# Shaping a nanobody against a glutaredoxin domain

Target, a glutaredoxin domain-containing protein (possibly one domain of it): MADIPIVYTLTVCPACDALRAAWKREGIEYEERRVDQSQDTLDEALDYADTVPIIIHPDGKVEVGFKGMTG

Starting nanobody: QVQLVESGGGLVQAEGSLRLSCLVSGDISIFNLAGWYRQAPGKQREFVARITFDDSTDYADSVRGRFTISKDNSKKTLYLQMGSLQPEDTAVYYCRLLEYRLYWGQGTQVTVSS

Modelled complex:
């Protein structure tokens, strides 16, 4: 199966909401991992950064934030 | 600036109880994802309990049924009620808040004697 981006988010997160809205509009498929729903997910995310959203691209590139915003 | 200050630690006999408090100061809007962690001497810091903005909770298996996390948004305070304490619970306890970024408290010592 082809890889898609993985995005670590919080449920209450304006920056995450902006990403969700933009990528839905653009038809971009991604796997959302909400850090407030699982301690294991939170631990995974915190290995990358201390804020959200965190985007893990299929090529391995890591972006922290969305359009310069976090939280 | 956001600051987290723990209190309520101390020395307690096995099977005893303690209530920890974490006072959050600074400009925050809600407790989005808050939790308690602990670090025993010579061990890595470990997850204890967490509570989310909608009051959903989760606990480490080692404390489930004995500890209760809660919060009071109006007082900007996070709580950990610890019951049936055992010597293995001896650690420095830290509160943690993930709002728009990660914040840690300085810790409060809990010592459980047999």
């Amino acid at each position: 199966m082809a890889d898609i981006p993985i995005v670590y988010t919080l449920t209450v997160c304006p920056a995450c909401d902006a990403l969700r809205a933009a990528w839905k509009r653009e038809g971009i498929e991604y796997e959302e991992r909400r850090v407030d729903q699982s301690q294991d997910t939170l631990d995974e995310a915190l290995d990358y950064a201390d804020t959200v959203p965190i985007i893990i691209h299929p090529d391995g590139k890591v972006e922290v934030g969305f359009k310069g915003m976090t939280g | 600036q956001v600051q987290l200050v723990e209190s309520g630690g101390g020395l307690v006999q096995a099977e005893g109880s303690l209530r920890l408090s974490c006072l959050v100061s600074g400009d925050i809007s809600i407790f989005n994802l808050a939790g308690w962690y602990r670090q025993a001497p010579g061990k890595q810091r470990e997850f204890v309990a967490r509570i989310t903005f909608d009051d959903s909770t989760d606990y480490a298996d080692s404390v489930r049924g004995r500890f209760t996390i809660s919060k009071d948004n109006s007082k900007k305070t996070l709580y950990l009620q610890m019951g049936s304490l055992q010597p293995e619970d001896t650690a420095v306890y830290y509160c943690r808040l993930l709002e728009y970024r990660l914040y840690w408290g300085q810790g409060t010592q809990v010592t459980v004697s047999s």

The site on the target includes a loop at Leu10 to Val12, a largely helical stretch from Val35 to Leu46, and a loop carrying Asp50 and Thr51. Numbering runs sequentially along each chain rather than by an antibody scheme. All structures and shifts in binding here come from computation, not experiment. Each design builds on the best design so far, and its changes are dropped unless described as kept.

## The CDR2 and CDR3 loops

What happens with R50W+L98I? The pair is predicted to destabilize the complex greatly. In CDR2, Arg50 hydrogen-bonds to the backbone of target Asp36 and rests against Gln39, while Leu98 in CDR3 meets target Leu10. Tryptophan probably cannot reproduce that bond, but the variant has no reliable placement, and neither change can be blamed alone.

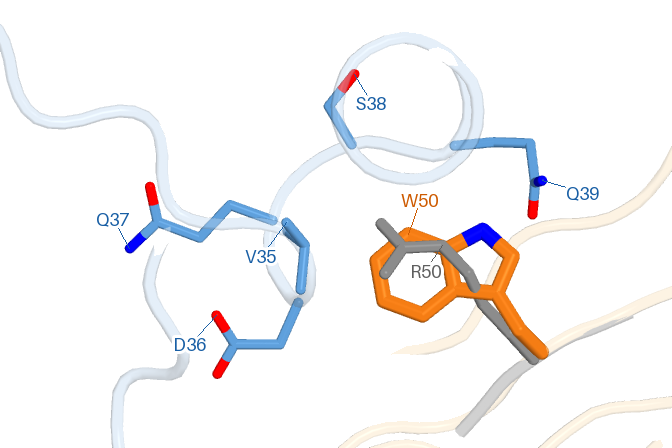
R50W near target Asp36 and Gln39, with the old side chain gray, the new one orange and target residues blue. The close-ups each come from a single predicted structure, whose polar contacts are dashed; the text follows the consensus of the predictions, so the two can differ.

How about F53L+Y100I? The predicted loss is large. Binder Phe53 lies against target Thr11 and Val12, and the backbone of binder Tyr100 bonds to target Thr51. Leucine may cover that loop less well than a ring does, though the new contacts are too uncertain to tell.

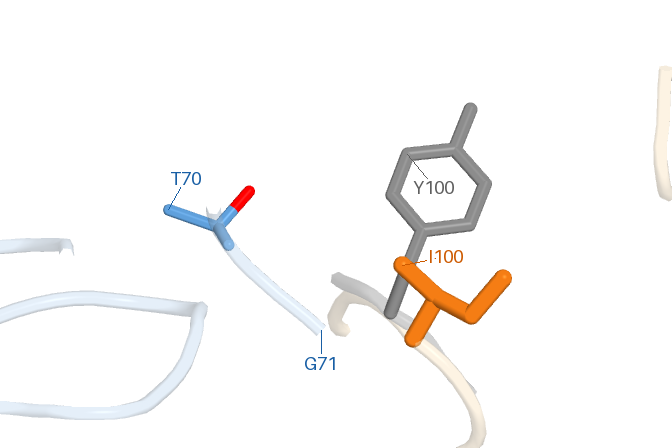
Y100I beside target Thr70 and Gly71.

Where does R50I+F53Q lead? It leads to a large predicted loss, with no dependable binding position. Isoleucine's side chain cannot donate arginine's hydrogen bond to target Asp36, and glutamine offers a polar group where a ring met target Val12. Either could be costly.

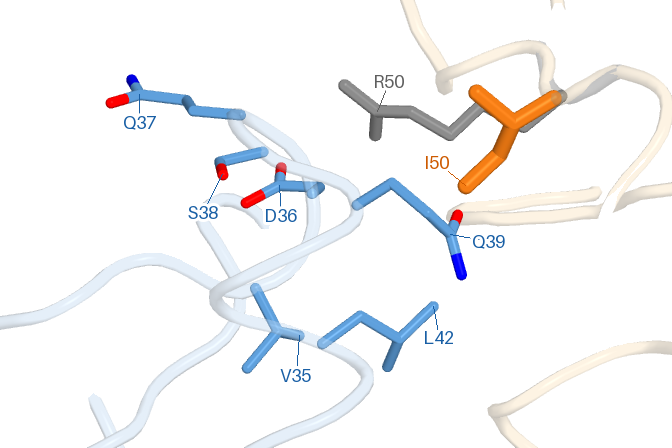
R50I, laid onto the earlier design's pose, near target Asp36, Gln39 and Leu42.

What does Y100S do alone? It is predicted to stabilize the complex, and it is kept. The hydrogen bond to target Thr51 survives because it comes from the binder's backbone. The ring seems dispensable, but the unchanged contact does not explain the gain.

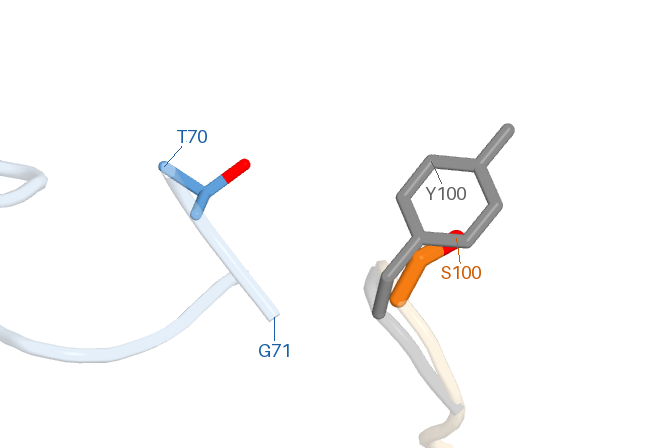
Y100S beside target Thr70 and Gly71.

## Around target Leu10 and Leu42

What follows from N32L+R101Y? The complex is predicted to be far less stable. Asn32 in CDR1 touches target Leu10 and bonds to the backbone of Val12, while binder Arg101 forms a salt bridge with target Asp50. Afterward the nanobody sits differently, with Leu32 against target Asp36 and Leu42, and Tyr101 against target Pro14. The lost polar links may have helped set its orientation.

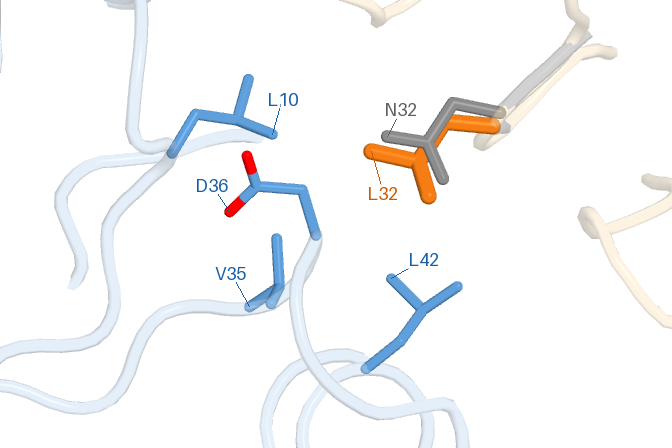
N32L, with the old binder laid onto the new pose, near target Leu10, Asp36 and Leu42.

And L98I+S100Y? A large loss is predicted, and the binder's placement becomes unclear. Restoring tyrosine undoes the earlier gain at the residue bonded to target Thr51. Isoleucine branches closer to the backbone than leucine and may fit target Leu10 less well, although its share is not isolated.

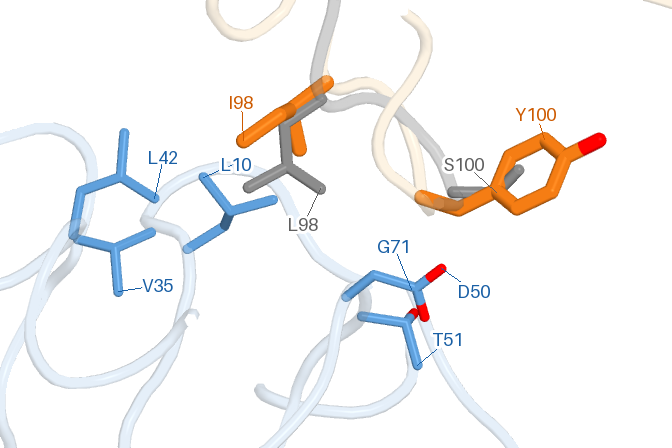
S100Y and L98I near target Leu10, Asp50 and Thr51.

How does S56R+R96A fare? It is predicted to stabilize the complex greatly, and both changes carry forward. In CDR3, Arg96 only grazes target Gln39, Leu42 and Leu46, and alanine makes no lasting contact. Position 56 in CDR2 has none before or after, and binder Leu33 loses its contact with target Leu42. These contacts leave the gain unexplained, though removing a bulky charge beside two leucines could help.

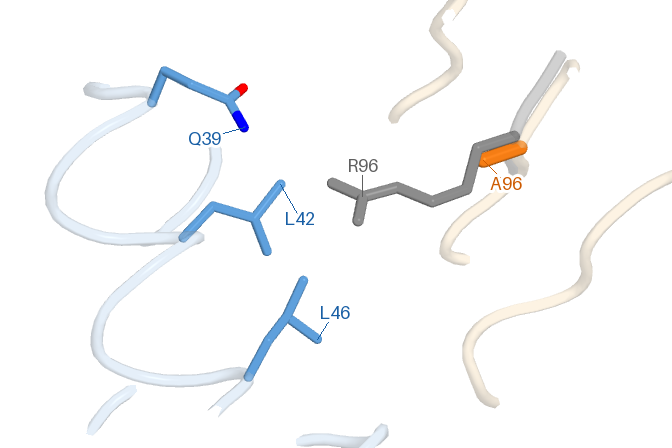
R96A near target Gln39, Leu42 and Leu46.

What should we expect of F31L+E99D? This design brings a predicted gain and becomes the best design so far. Neither residue at CDR1 position 31 holds a target contact, and binder Asp99 brushes target Leu10 and Gly71 just as glutamate does. Binder Ile30 even loses its contact with target Val12. The cause is unclear and may lie in the shape of the binder's own loops.

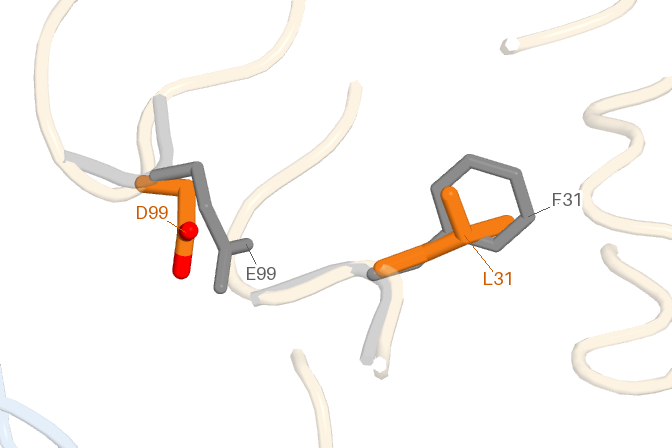
E99D and F31L, with no target residue close enough to be drawn.

What if the only change is N32T? It is predicted to destabilize the complex sharply. Binder Asn32 bonds to the backbone of target Val12, whereas threonine merely skims Leu10 and Val12. Being polar is apparently not enough: the reach and geometry of the amide seem to matter.

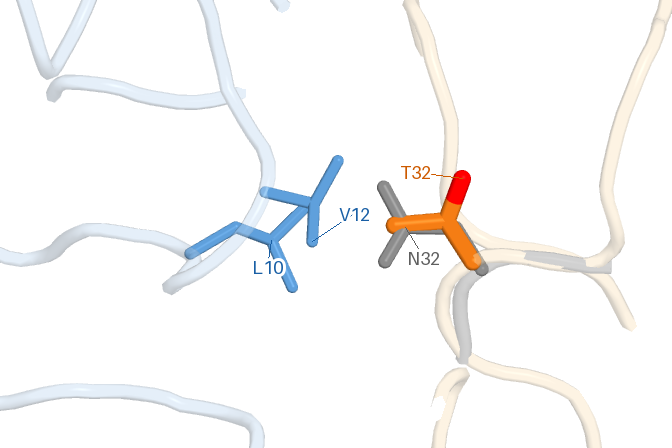
N32T beside target Leu10 and Val12.

## The surface around target Asp36

How does the complex respond to L33R+L98M? It suffers a large predicted loss, and no trustworthy arrangement emerges. Leu33 in CDR1 nestles against target Leu10, Val35 and Asp36, and binder Leu98 shares Leu10. A charged arginine may suit this mostly hydrophobic patch poorly despite the nearby aspartate, but the flexible methionine could also contribute.

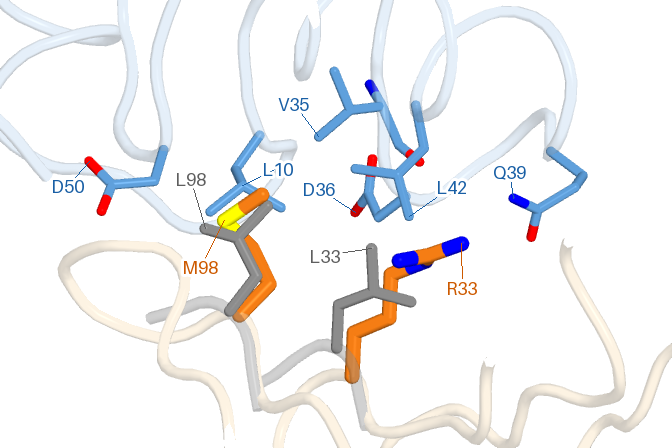
L33R and L98M near target Leu10, Val35 and Asp36.

What about reversing one earlier change with R56S? The predicted loss is large. In the best design so far, binder Arg56 now hydrogen-bonds to the backbone of target Asp36, and with serine the binder has no clear placement. Serine is probably too short to reach. This isolates the value of Arg56 in the current design, while that of Ala96 stays unknown.

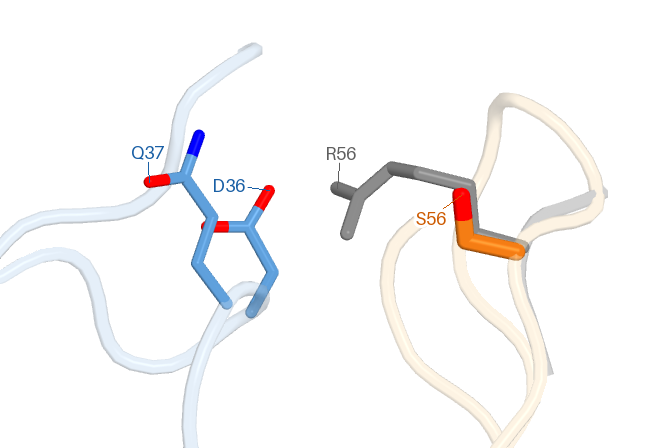
R56S beside target Asp36 and Gln37.

What comes of R50K+L98M? Together they are predicted to destabilize the complex severely. By now, binder Arg50 bonds to the backbones of target Val35, Asp36 and Ser38, as well as to Gln39. Lysine only leans on Gln39, and binder Met98 meets target Thr51 instead of Leu10. Arginine's flat guanidinium group can bridge several acceptors, so charge alone may not replace it, though the two changes are not separated.

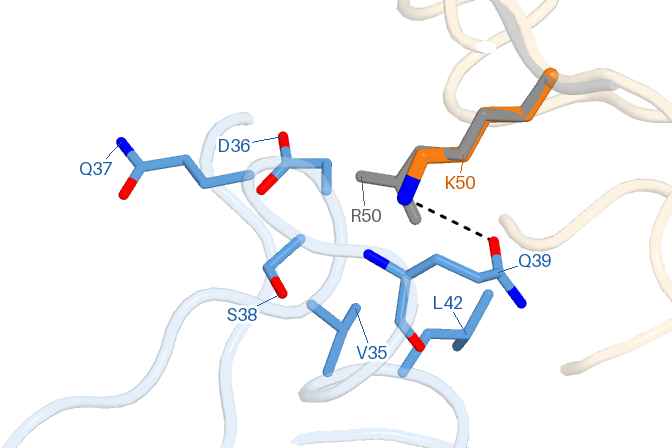
R50K among target Val35, Asp36, Ser38 and Gln39.

## The target loops at Asp50 and Val12

How does the same swap play out as R101K? Predicted stability is about unchanged, and arginine stays. Binder Arg101 presses against target Asp50 and forms a salt bridge with it, while lysine makes only glancing contact with Asp50 and Thr51. That salt bridge may therefore contribute less than it appears to.

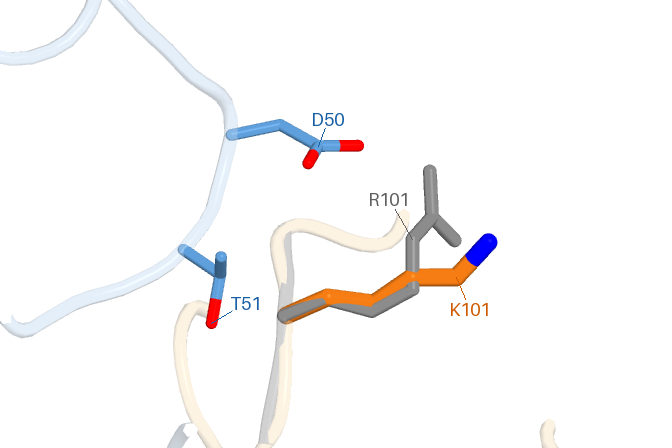
R101K beside target Asp50 and Thr51.

What is the effect of L33W+F53S? A large predicted loss results, with no settled binding mode. Tryptophan may crowd the space where binder Leu33 meets target Leu10, Val35 and Asp36, while serine removes the ring that covers target Thr11 and Val12. Either or both could be responsible.

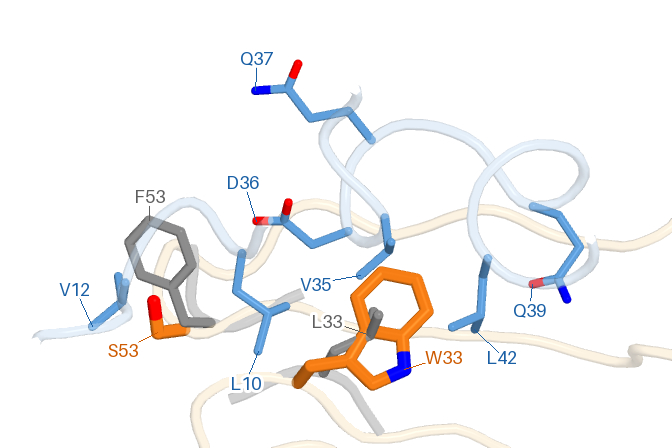
L33W and F53S near target Leu10, Val12, Val35 and Asp36.

And F53Y by itself? It is predicted to be roughly neutral, so phenylalanine remains. Tyrosine lies against target Thr11 and Val12 just as phenylalanine does. The ring seems to do the work, and the added hydroxyl appears to be tolerated.

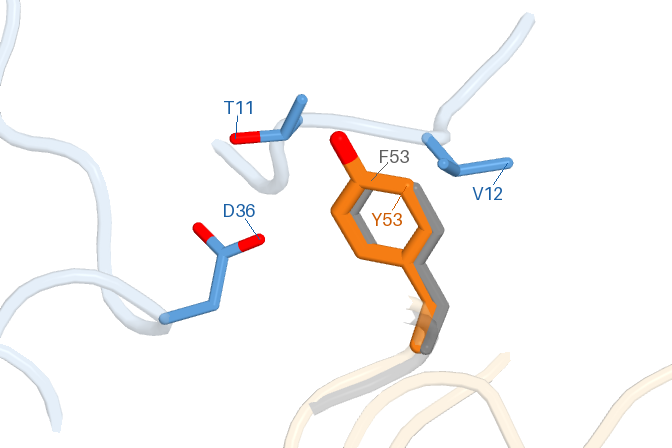
F53Y near target Thr11, Val12 and Asp36.

Where does R101Y+L102T leave the complex? It is predicted to be much less stable. Binder Tyr101 trades the salt bridge with target Asp50 for a hydrogen bond. In CDR3, Thr102 keeps leucine's backbone bond to Asp50 and adds another hydrogen bond, but gives up target Leu46. Binder Arg50 also loses its bond to target Ser38. The new polar contacts apparently do not repay what is lost.

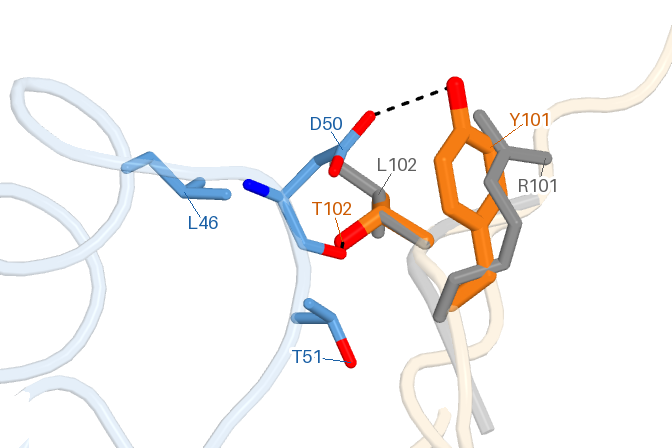
L102T and R101Y near target Leu46, Asp50 and Thr51.

What do we get from N32M+T52R? We get a large predicted loss, and the new contacts cannot be trusted. Methionine lacks the amide through which binder Asn32 bonds to target Val12. Thr52 in CDR2 scarcely reaches target Asp36, and any attraction arginine adds there does not rescue the pair.

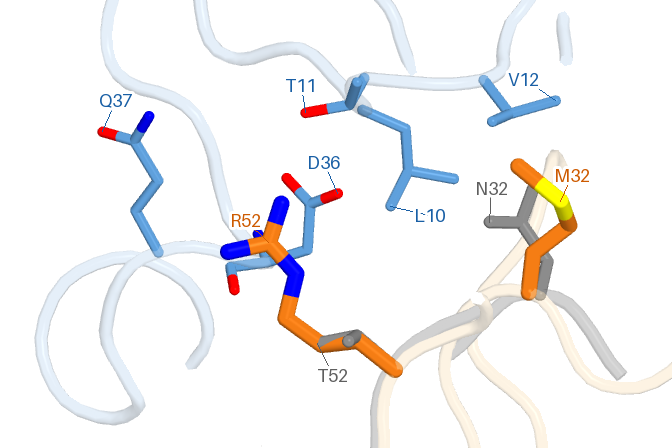
N32M and T52R, laid onto the earlier design's pose, near target Val12 and Asp36.

What does a larger side chain do in L102F? It is predicted to destabilize the complex. Phenylalanine retains leucine's contacts with target Leu46 and Asp50, backbone bond included, and reaches Leu42 too, while binder Asn32 picks up target Leu10. The added contacts do not explain the loss, though the rigid ring may fit awkwardly.

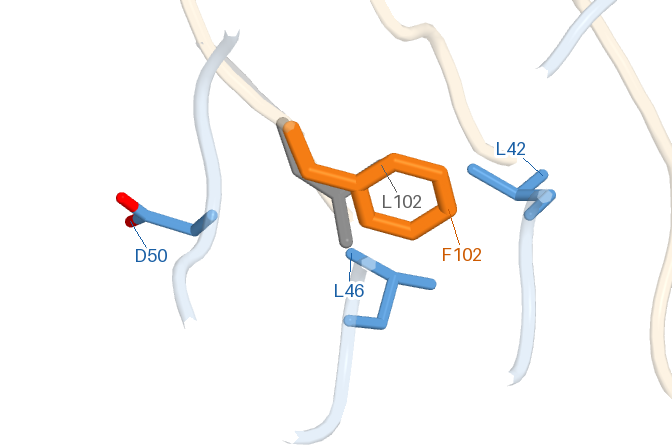
L102F near target Leu42, Leu46 and Asp50.

And a smaller one, in L102A? Here the predicted loss is large. Alanine keeps the backbone bond and contact with target Asp50 but no longer reaches Leu46. Since phenylalanine retains that contact and costs less, covering Leu46 seems important, with leucine the best fit tried.

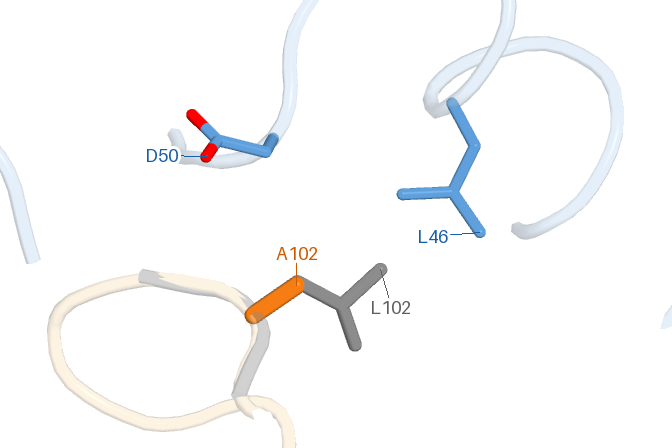
L102A beside target Leu46 and Asp50.

## The whole interface

The best design overall carries F31L+S56R+R96A+E99D+Y100S. Its interface is modelled with confidence, and its complex is predicted to be far more stable than the starting one.

Final nanobody: QVQLVESGGGLVQAEGSLRLSCLVSGDISILNLAGWYRQAPGKQREFVARITFDDRTDYADSVRGRFTISKDNSKKTLYLQMGSLQPEDTAVYYCALLDSRLYWGQGTQVTVSS

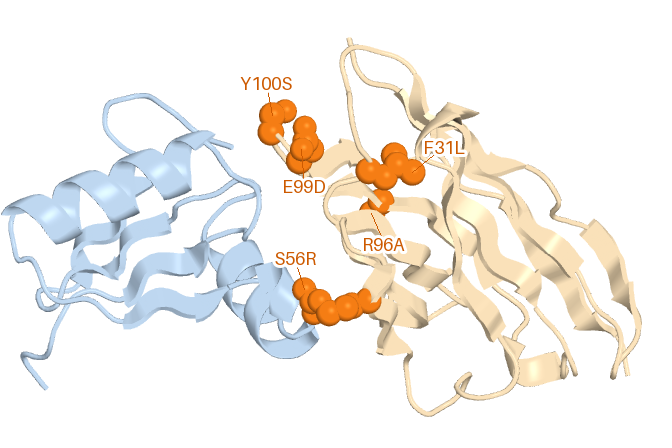
The final complex, with the target pale blue, the binder pale orange and side chains that differ from the start as orange spheres.

The predictions favor a binder whose side chains hydrogen-bond to the target's backbone: Arg50 and Arg56 around target Asp36, and Asn32 at target Val12. Hydrophobic contacts accompany these bonds, with binder Leu33 and Leu98 on target Leu10, phenylalanine or tyrosine at 53 on target Thr11 and Val12, and Leu102 on target Leu46. The binder's framework residues Tyr37 and Phe47 meet target Gln39 but are untested.

In CDR3, backbone bonds hold target Asp50 and Thr51, serine is favored over tyrosine at 100, and either arginine or lysine serves at 101. The clearest changes to avoid are threonine at 32, serine at 56, and alanine or phenylalanine at 102. Replacing Leu33, Arg50 or Leu98 also looks unfavorable, although that evidence comes only from paired changes.